# Designing a minibinder against a GLPGLI family protein

The chemical problem at this site is how to grip an extended surface made mostly of strands and loops. Strand edges offer backbone hydrogen bonds, while the side chains mix flexible, greasy methionines with polar and charged groups. A binder has to cover the nonpolar parts without stranding anything that needs water or a partner.

The target is a GLPGLI family protein from Bacteroides graminisolvens, possibly just one domain of it. Every structure and binding outcome here is computed, not measured.

Target sequence: MSTKKHLLISLTLVSSSLFAQNMKVVYQEEMRSFVQMNMSGSTSPKQEHVSKKEMVLLYNNGESVYEPVVNHSDEEAVPVQGSPGMKIVMMGNDVKVYKNQKAKEVISEEFIMDRKFLIVDSLKDYNWQLINEDREINGYKCKKATDKSGQTTAWYCLDVPVNDGPYMFWGLPGLIIQLEHQNKKVTATNIAQVSDSEYPIEKPKEGKKVTRKEFDETMMKKMKEMGMPSAGGANVKVNIIQR

Starting minibinder, 63 residues: MENELKVIIQVGDNPVFYEVIIDSDGPVEAEIEQEGNTLRIRLRFPDGTKATLTIRAESDDFD

Folding the sequences together gives this model.
């Protein structure tokens, strides 16, 4: 009995598994907030809050899903300096984004409070400006791109020839390794091949089906019901729930 | 007594949700002002104490 025969059988099984695999990319997402209390004219030091959570992109042949890995410690209540008995929670919104590049389709799960919505949208062209600037990020040799507005920066790796990335972002000639967009910085920390049976790419199907515009209108309506000011800074008396 | 205030800062197309939990001897009144990515929450406690809680959702780069 030869160990070489055993290795050949193992390689054959691995080859069969490669046809039934998805690429899995683990991302760390960071968001920053600043909190400051003034109590009776006494101003406390500014507190920086950094929210971190893990996200996963599953990709195969132009189809992907981007979703959170739950249990982030950064969602715990944090004491507010200068105000005994006051705590603040930055509540994560569990966002799941499915992309189909062939169908030009994006389907997202998002929440308004405890209500789940299914947002149907089209995959947009970002018209990336490719910049001849190099950076190594977590061992990946990356090049820089910016969107037309200059408000989004992506670092993509040509050695991973996958034109996908976090959220709705796609269309670079390599996997997005790092993305800076609005208040978020998203960085790939691991790339692996995984079985599609254990890590399937599935369209989200639960929630009230809406367009992006309808979702935004619903969010604005909910904010008004909560007593939040509209954009532009009006003072509004709000409801405080006592327990 | 626990007072709870839920607020949202909309950063572009990304809403950031905050919950402010206030332990106090009675109901706390709040008024909210928003300027860009900054909320100023003006609080009045049952004993007449006034406070301003400022929350800013940061959008600067991380380098």
């Amino acid at each position: 009995m030869s160990t070489k025969k055993h290795l050949l059988i193992s390689l054959t099984l691995v080859s069969s598994s490669l046809f039934a695999q998805n690429m899995k990319v683990v991302y760390q997402e960071e968001m920053r907030s600043f909190v400051q209390m003034n109590m009776s004219g006494s101003t406390s030091p500014k507190q920086e809050h950094v929210s971190k959570k893990e996200m996963v992109l599953l990709y195969n042949n132009g189809e992907s899903v981007y979703e959170p890995v739950v249990n982030h410690s950064d969602e715990e209540a944090v004491p507010v300096q200068g105000s005994p008995g006051m705590k603040i929670v930055m509540m994560g919104n569990d966002v799941k984004v499915y992309k189909n590049q062939k169908a030009k389709e994006v389907i997202s799960e998002e929440f308004i409070m405890d209500r789940k919505f299914l947002i149907v949208d089209s995959l947009k062209d970002y018209n990336w400006q490719l910049i001849n600037e190099d950076r190594e990020i977590n061992g990946y040799k990356c090049k820089k791109a910016t969107d037309k507005s200059g408000q989004t920066t992506a670092w993509y790796c040509l050695d991973v020839p996958v034109n996908d990335g976090p959220y709705m972002f796609w269309g670079l000639p390599g996997l997005i390794i790092q993305l800076e967009h609005q208040n978020k910085k998203v960085t790939a920390t691991n790339i692996a091949q995984v079985s599609d049976s254990e890590y399937p790419i599935e369209k989200p199907k639960e929630g009230k089906k809406v367009t992006r515009k309808e979702f935004d209108e619903t969010m604005m309506k909910k904010m008004k019901e909560m007593g939040m000011p509209s954009a532009g800074g009006a003072n509004v008396k709000v409801n405080i729930i006592q327990r | 007594m626990e007072n709870e205030l839920k607020v949202i800062i909309q950063v572009g197309d990304n809403p950031v949700f905050y919950e402010v939990i206030i332990d106090s001897d009675g109901p706390v009144e709040a008024e909210i002002e928003q300027e860009g990515n900054t909320l100023r929450i003006r609080l009045r406690f049952p004993d007449g104490t006034k406070a301003t809680l400022t929350i800013r959702a940061e959008s600067d780069d991380f380098d």

In the starting model, the binder pairs its strands with target segments Arg32 to Ser40, Gly85 to Met91 and Gly233 to Arg243. Each mutant is built on the running best, initially this design, and compared with it.

## 1. F45R

Binder Phe45, in the fourth strand, rests against target Met39. In this binder, F45R is predicted to reduce binding sharply.

The mutant has no reliable bound arrangement, so there are no new contacts to read. Aromatic rings suit methionine's polarizable side chain, and a charge probably fits this spot poorly. The ring may also support the binder's own fold.

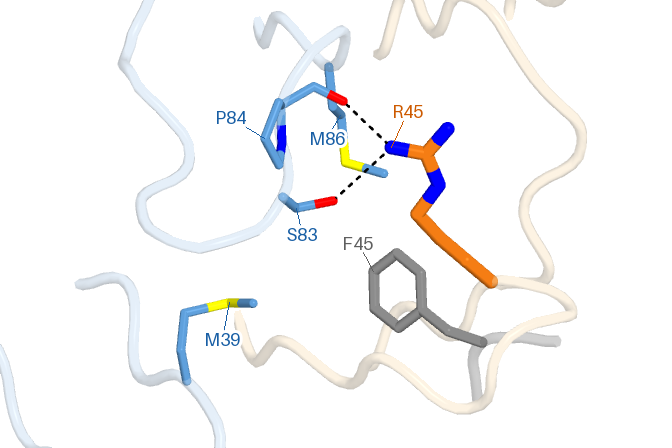
F45R near target Met39, Ser83, Pro84 and Met86, with the old side chain gray, the new one orange and target residues blue. Here and below, any dashes link polar atoms that lie close in one sampled model; the text goes by what most predictions agree on, which may be fewer bonds.

## 2. F17A

Binder Phe17, in the second strand, makes a backbone hydrogen bond with target Met91 and lies against Met91, Asn93 and Met219. Applied to the running best, F17A is expected to disfavor binding.

Alanine keeps both interactions with Met91 but reaches neither Asn93 nor Met219. Binder Ile32 and Leu39 also lose target Met228. Since the backbone bond survives, the missing ring surface is the likely cost.

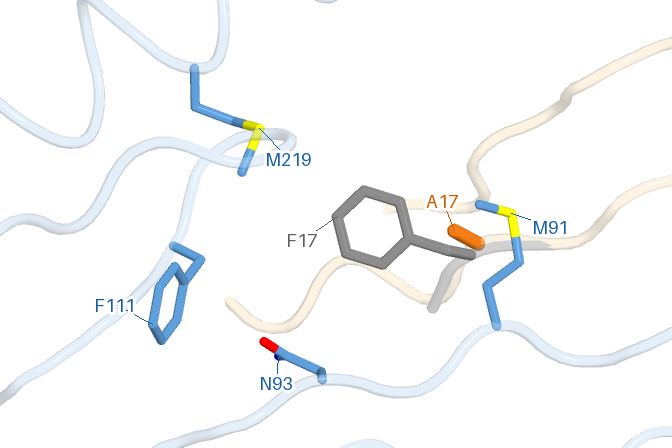
F17A with target Met91, Asn93, Phe111 and Met219.

## 3. V20S

Further along that strand, binder Val20 contacts target Met86. V20S presumably makes the binder far inferior to the running best in predicted binding.

No convincing complex emerges. Valine is nonpolar and favors strand geometry, and serine probably gives up both advantages while putting a hydroxyl beside a greasy neighbor.

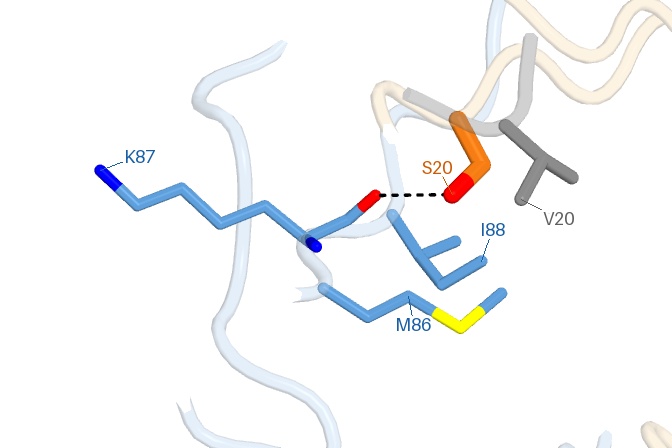
V20S with target Met86, Lys87 and Ile88.

## 4. D61W

Binder Asp61, in the C-terminal loop, only grazes target Arg32. Versus the running best, the D61W variant is predicted to be the stronger binder.

Trp61 spreads across target Glu30, Met31, Arg32, Asn183, Lys184 and Lys185, while binder Phe62 gives up its contact with Lys185. Arginine and lysine have long hydrocarbon stems and cationic tips, both good partners for an indole, which plausibly explains why tryptophan suits such a polar patch. D61W is carried forward.

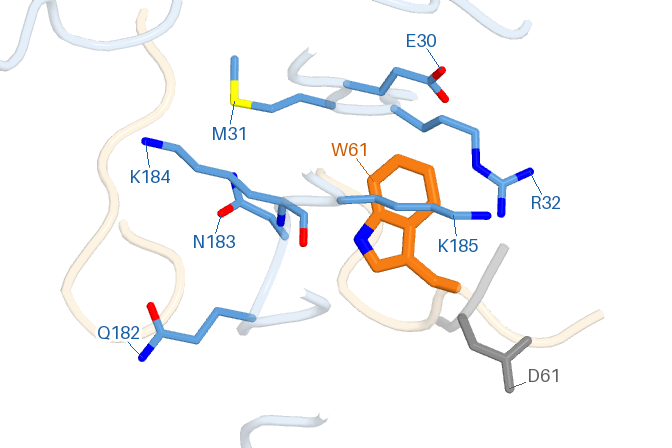
D61W with target Glu30, Met31, Arg32 and Gln182 through Lys185.

## 5. D13N + F17H + E29R

Binder loop residue Asp13 hydrogen-bonds to target Gln182, Phe17 now contacts target Met91, Asn93 and Met113, and Glu29 brushes target Lys237 and Ile240. Together, these substitutions greatly reduce modelled binding.

Asn13 keeps only its backbone bond to Gln182, His17 keeps only Met91, and Arg29 finds no stable partner. The binder's backbone bond from Ala30 to target Val238 also goes. The shrunken footprint at position 17 echoes F17A, but any of the three could contribute.

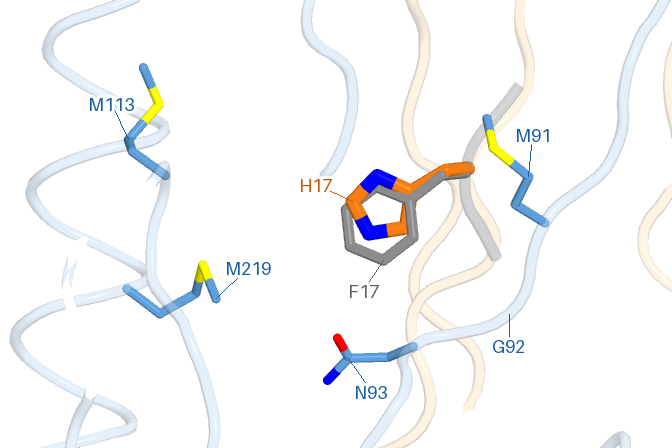
F17H with target Met91, Gly92, Asn93, Met113 and Met219.

## 6. L5Q + Y18M + F62Y

Binder Leu5, in the first strand, sits against target Val238 and Ile240. Binder Tyr18 hydrogen-bonds to target Ser33 and covers Ile88 and Met90, while binder Phe62 skims target Glu180. Applied to the running best, this set strongly disfavors binding in the prediction.

The binder shifts, and its first strand loses backbone bonds to target Ile241 and Arg243. Gln5 contacts target Val236 instead, Met18 keeps the nonpolar contacts but loses Ser33, and Tyr62 meets target Arg32. Both the polar residue at 5 and the missing hydroxyl at 18 are plausible causes.

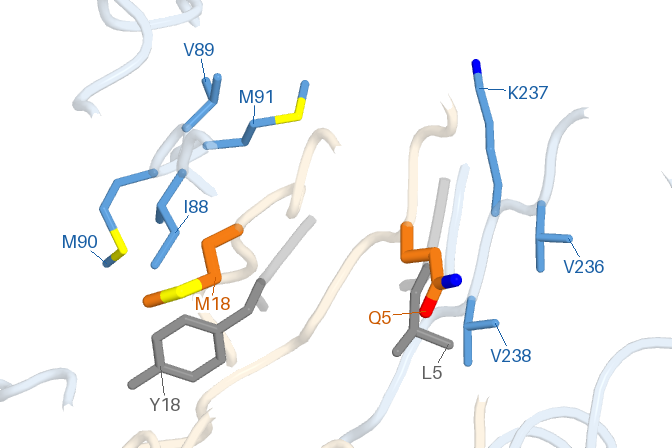
Y18M and L5Q with target Ile88 through Met91 and Val236 through Val238.

## 7. D13S + V20D + P27F

Binder Asp13 bonds to target Gln182, Val20 nestles against target Met86 and Ile88, and loop residue Pro27 has only a glancing contact with target Gln242. In terms of predicted binding, this combination leaves the binder far inferior to the running best.

The model cannot place it with any certainty. V20D is the natural suspect, since serine alone had the same effect and a carboxylate is costlier still to bury, but the other substitutions are not cleared.

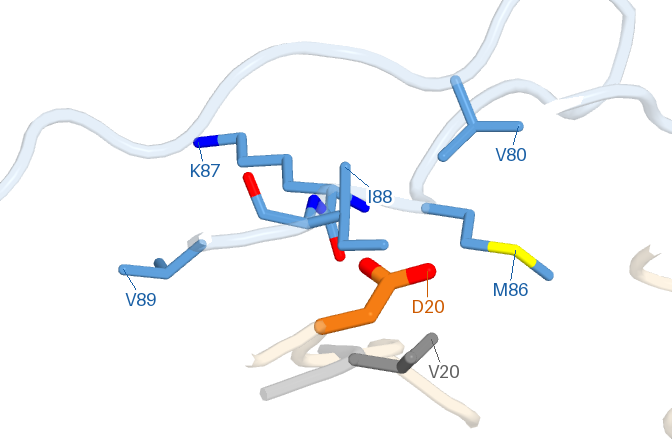
V20D, laid onto the earlier design's pose, with target Val80 and Met86 through Val89.

## 8. V16N + I32F + A51E

Binder Val16 lightly touches target Met31, Met91 and Asn183. In the third strand, binder Ile32 contacts target Pro229 and Val238 and pairs with the Val236 backbone. In the fifth, binder Ala51 meets target Met39. Versus the running best, this variant is predicted to be much the weaker binder.

Asn16 gains a hydrogen bond to target Asn183, and Glu51 gains one to the target Ser40 backbone, though it lies against Met37 and Met39. Phe32 retains only Val238. The new bonds may not repay a charge among methionines and the lost strand pairing, but the effects cannot be separated.

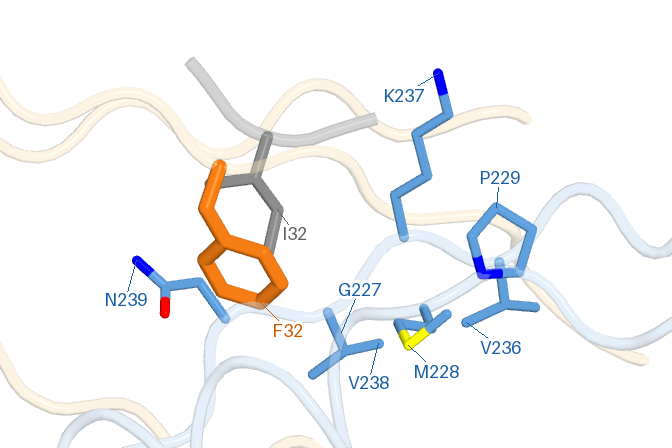
I32F with target Gly227 through Pro229 and Val236 through Asn239.

## 9. E2A + E58P + F62S

Binder Glu2 pairs with the backbone of target Arg243. Binder loop residue Glu58 bonds to the target Arg32 backbone and contacts Arg32 and Phe34, while binder Phe62 hardly reaches target Glu180. In this binder, the trio is predicted to boost binding.

Ala2 keeps its backbone bond. Pro58 loses its own but fits against target Arg32, Phe34 and Asn183, and Ser62 just grazes Arg32. Binder Asp13 gains a hydrogen bond to target His181. Proline may stiffen the loop leading to Trp61, although no substitution can be credited individually. All three are carried forward.

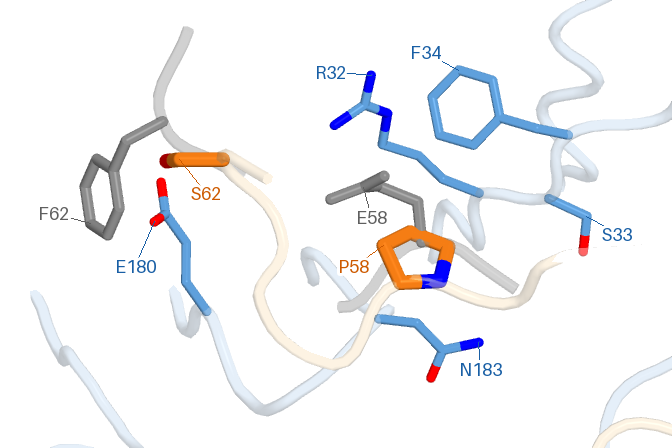
E58P and F62S with target Arg32, Ser33, Phe34, Glu180 and Asn183.

## 10. R56I

Binder Arg56, in the fifth strand, pairs with and leans on target Phe34, close to the like charge of target Lys46. Applied to the running best, R56I is computed to be binding-neutral, and it is not kept.

Ile56 preserves the backbone bond but loses both the side-chain contact and the repulsion. Those changes may cancel, or both may be minor.

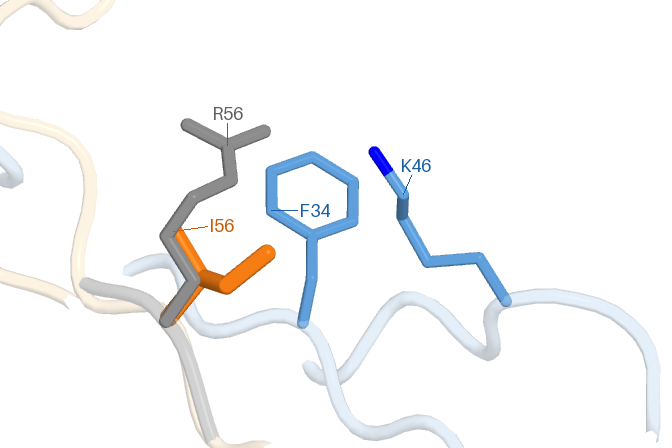
R56I with target Phe34 and Lys46.

## 11. E4Y + S62D + D63Y

Binder Glu4 pairs with the target Ile241 backbone and forms a salt bridge with Arg243. In the binder's tail, Ser62 brushes target Arg32 and Asp63 bonds to it through the backbone. These substitutions presumably make the binder inferior to the running best in predicted binding.

Tyr4 keeps the pairing and lies against Ile241 and Arg243, without a salt bridge. Asp62 has no lasting contact, and Tyr63 trades Arg32 for a hydrogen bond to target Glu48. The contacts do not single out a cause.

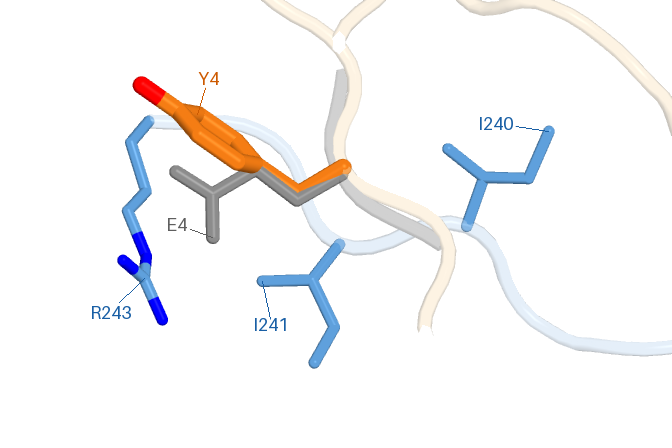
E4Y with target Ile240, Ile241 and Arg243.

## 12. D60N

Binder loop residue Asp60 sits at the fringe of target Gln182. Versus the running best, the D60N variant is probably an equally good binder, going by the prediction.

Asn60 grazes target Gln151 and Gln182, and binder Asp63 loses its bond to target Arg32. Neither that bond nor the charge at 60 seems important. The running best stands.

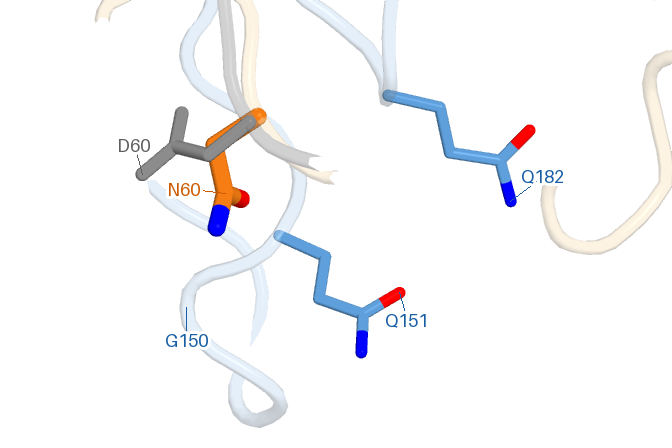
D60N with target Gly150, Gln151 and Gln182.

## 13. T52I

Binder Thr52, in the fifth strand, makes a backbone hydrogen bond with target Asn38. In this binder, T52I does not appreciably alter predicted binding, and it is left behind.

Ile52 makes the same bond and adds no contact. Both residues are branched and comfortable in strands, which is probably enough here.

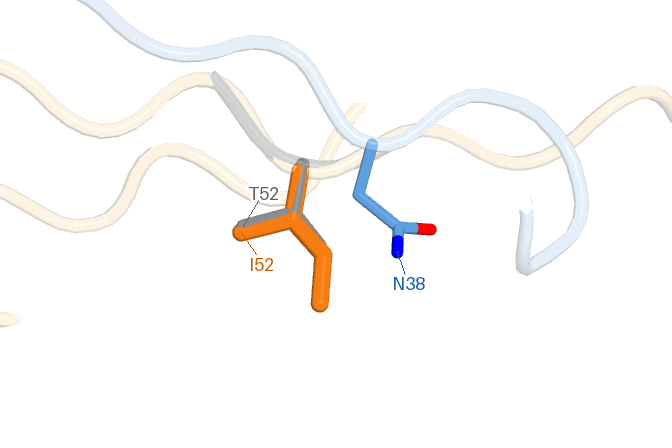
T52I with target Asn38.

## 14. E4R + T52I + R56I

Binder Glu4, Thr52 and Arg56 pair with the backbones of target Ile241, Asn38 and Phe34, respectively, and Glu4 also has its salt bridge to target Arg243. Applied to the running best, the combination is predicted to be binding-neutral, so nothing is adopted.

All three backbone bonds persist, but the salt bridge disappears. Since both isoleucines were neutral alone, that ion pair looks dispensable, perhaps because water competes for it. Its loss is therefore a poor explanation for mutant 11.

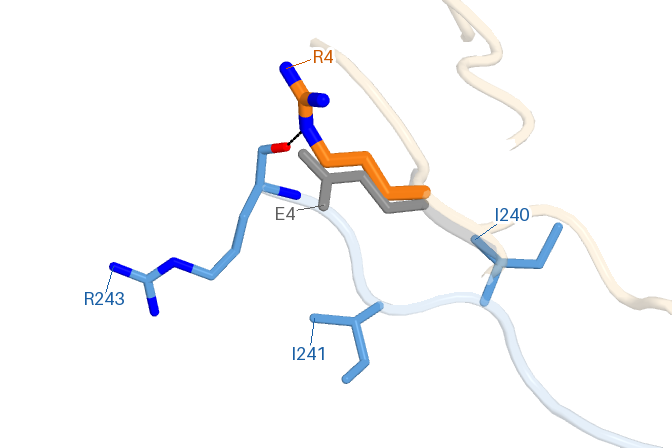
E4R with target Ile240, Ile241 and Arg243.

## 15. R42Q + K50R + S59R

Binder Arg42 skims target Asn235, Lys50 pairs with the target Ser40 backbone, and Ser59 lightly meets target Gln182 and Asn183. In modelled binding, this mutant is on par with the running best, which stays in place.

Gln42 has no consistent contact, while Arg50 and Arg59 behave like their predecessors. These side chains appear peripheral enough to tolerate polar swaps.

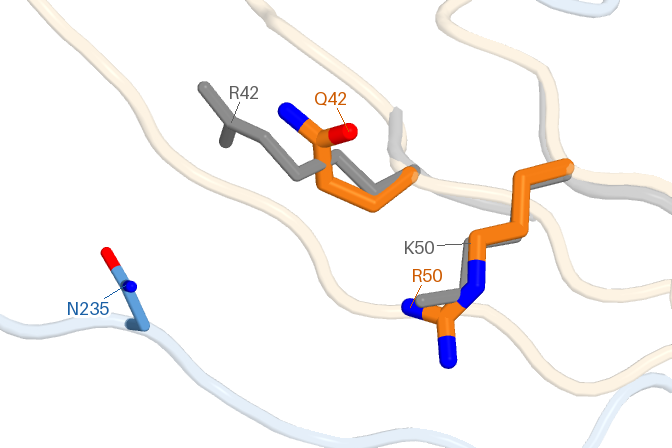
K50R and R42Q with target Asn235.

## 16. A51I

Binder Ala51 presents its methyl group to target Met39. Versus the running best, the A51I variant is expected to be the weaker binder.

Ile51 reaches target Met37, Met39 and Met86, but binder Tyr18 loses target Ile88 and binder Asp13 loses target His181. The extra bulk may push neighboring surfaces out of place. Glutamate at 51 also belonged to a losing mutant, consistent with limited room.

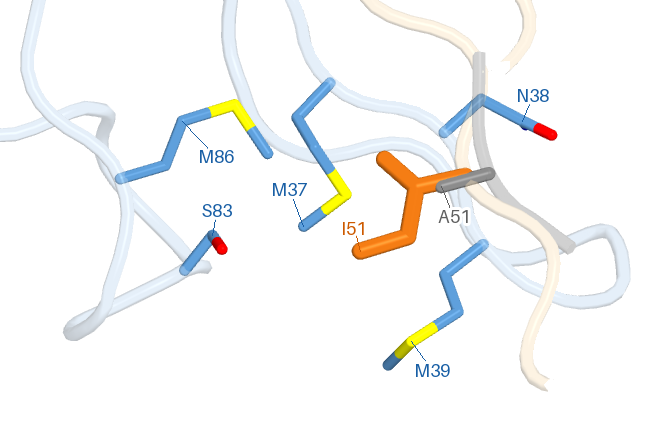
A51I with target Met37, Asn38, Met39, Ser83 and Met86.

## 17. G12T + F17L + E33H

Binder loop residue Gly12 grazes target Gln182. Binder Phe17 pairs with target Met91 and now covers Gly92 and Asn93, while binder Glu33 loosely borders target Pro229 and Gly233 through Asn235. Together, the substitutions are predicted to reduce binding severely.

Thr12 makes no steady contact, and Leu17 holds only Met91. His33 gains hydrogen bonds to Gly233 and Asn235, evidently without rescuing the mutant. Leucine, like alanine and histidine, misses Asn93, suggesting that the phenyl ring's reach matters. Replacing glycine could also strain the loop.

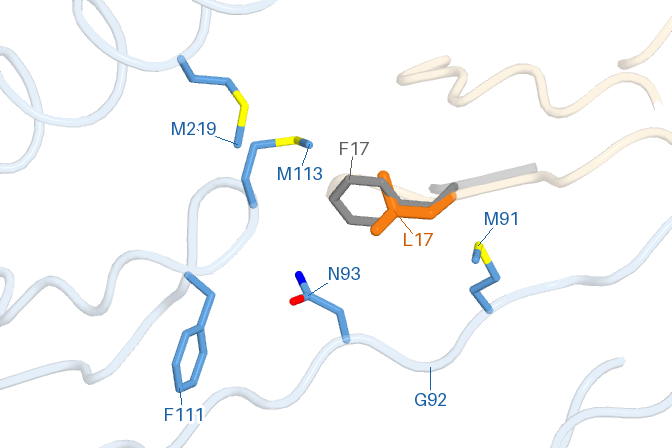
F17L with target Met91, Gly92, Asn93, Phe111, Met113 and Met219.

## 18. I8N

Binder Ile8, in the first strand, contacts target helix residues Met223 and Met226. Applied to the running best, I8N comes out binding-neutral in the prediction and is not retained.

Asn8 merely brushes target Met223 and Met228. Binder Glu4 loses its bonds to target Ile241 and Arg243, while binder Val7 picks up target Pro229. The contacts do not explain why these losses are tolerated.

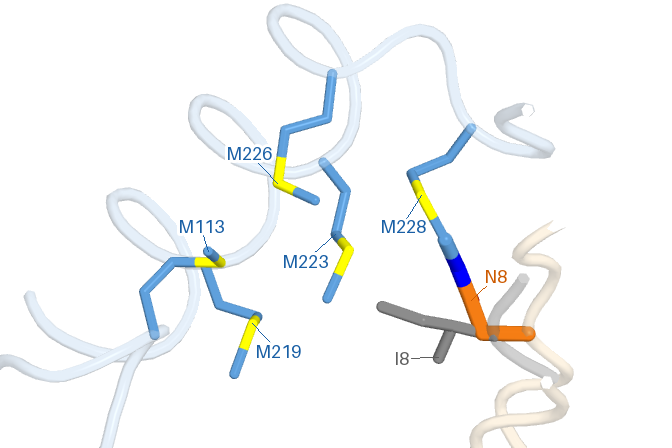
I8N with target Met113, Met219, Met223, Met226 and Met228.

## What this target wants

The overall best is mutant 9, carrying E2A + E58P + D61W + F62S. It is predicted to bind far better than the starting design, with a confidently modelled interface.

Final sequence: MANELKVIIQVGDNPVFYEVIIDSDGPVEAEIEQEGNTLRIRLRFPDGTKATLTIRAPSDWSD

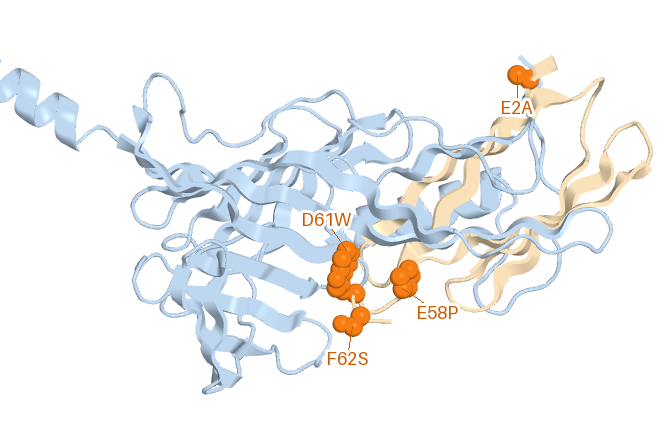
The final complex, with the target pale blue, the binder pale orange and side chains that differ from the start as orange spheres.

The predictions favor intact strand pairing backed by well-fitted nonpolar side chains. The clearest preferences are binder Phe45 against target Met39, Val20 against target Met86 and Ile88, Phe17 reaching target Asn93, and a small Ala51 beside target Met39. They also favor a large aromatic, Trp61, across target Glu30 to Arg32 and Asn183 to Lys185.

Binder Leu5, Asp13, Tyr18 and Ile32 are sensible to keep, as is the Ala2, Pro58 and Ser62 set, though the evidence for these comes only from combined substitutions. Binder positions 52 and 56 seem to contribute mainly backbone, and positions 4, 8, 42, 50, 59 and 60 each tolerate at least one replacement.

The predictions argue against polar or charged residues at binder positions 20 and 45, a smaller side chain at 17, and extra bulk at 51, even when that bulk adds contacts.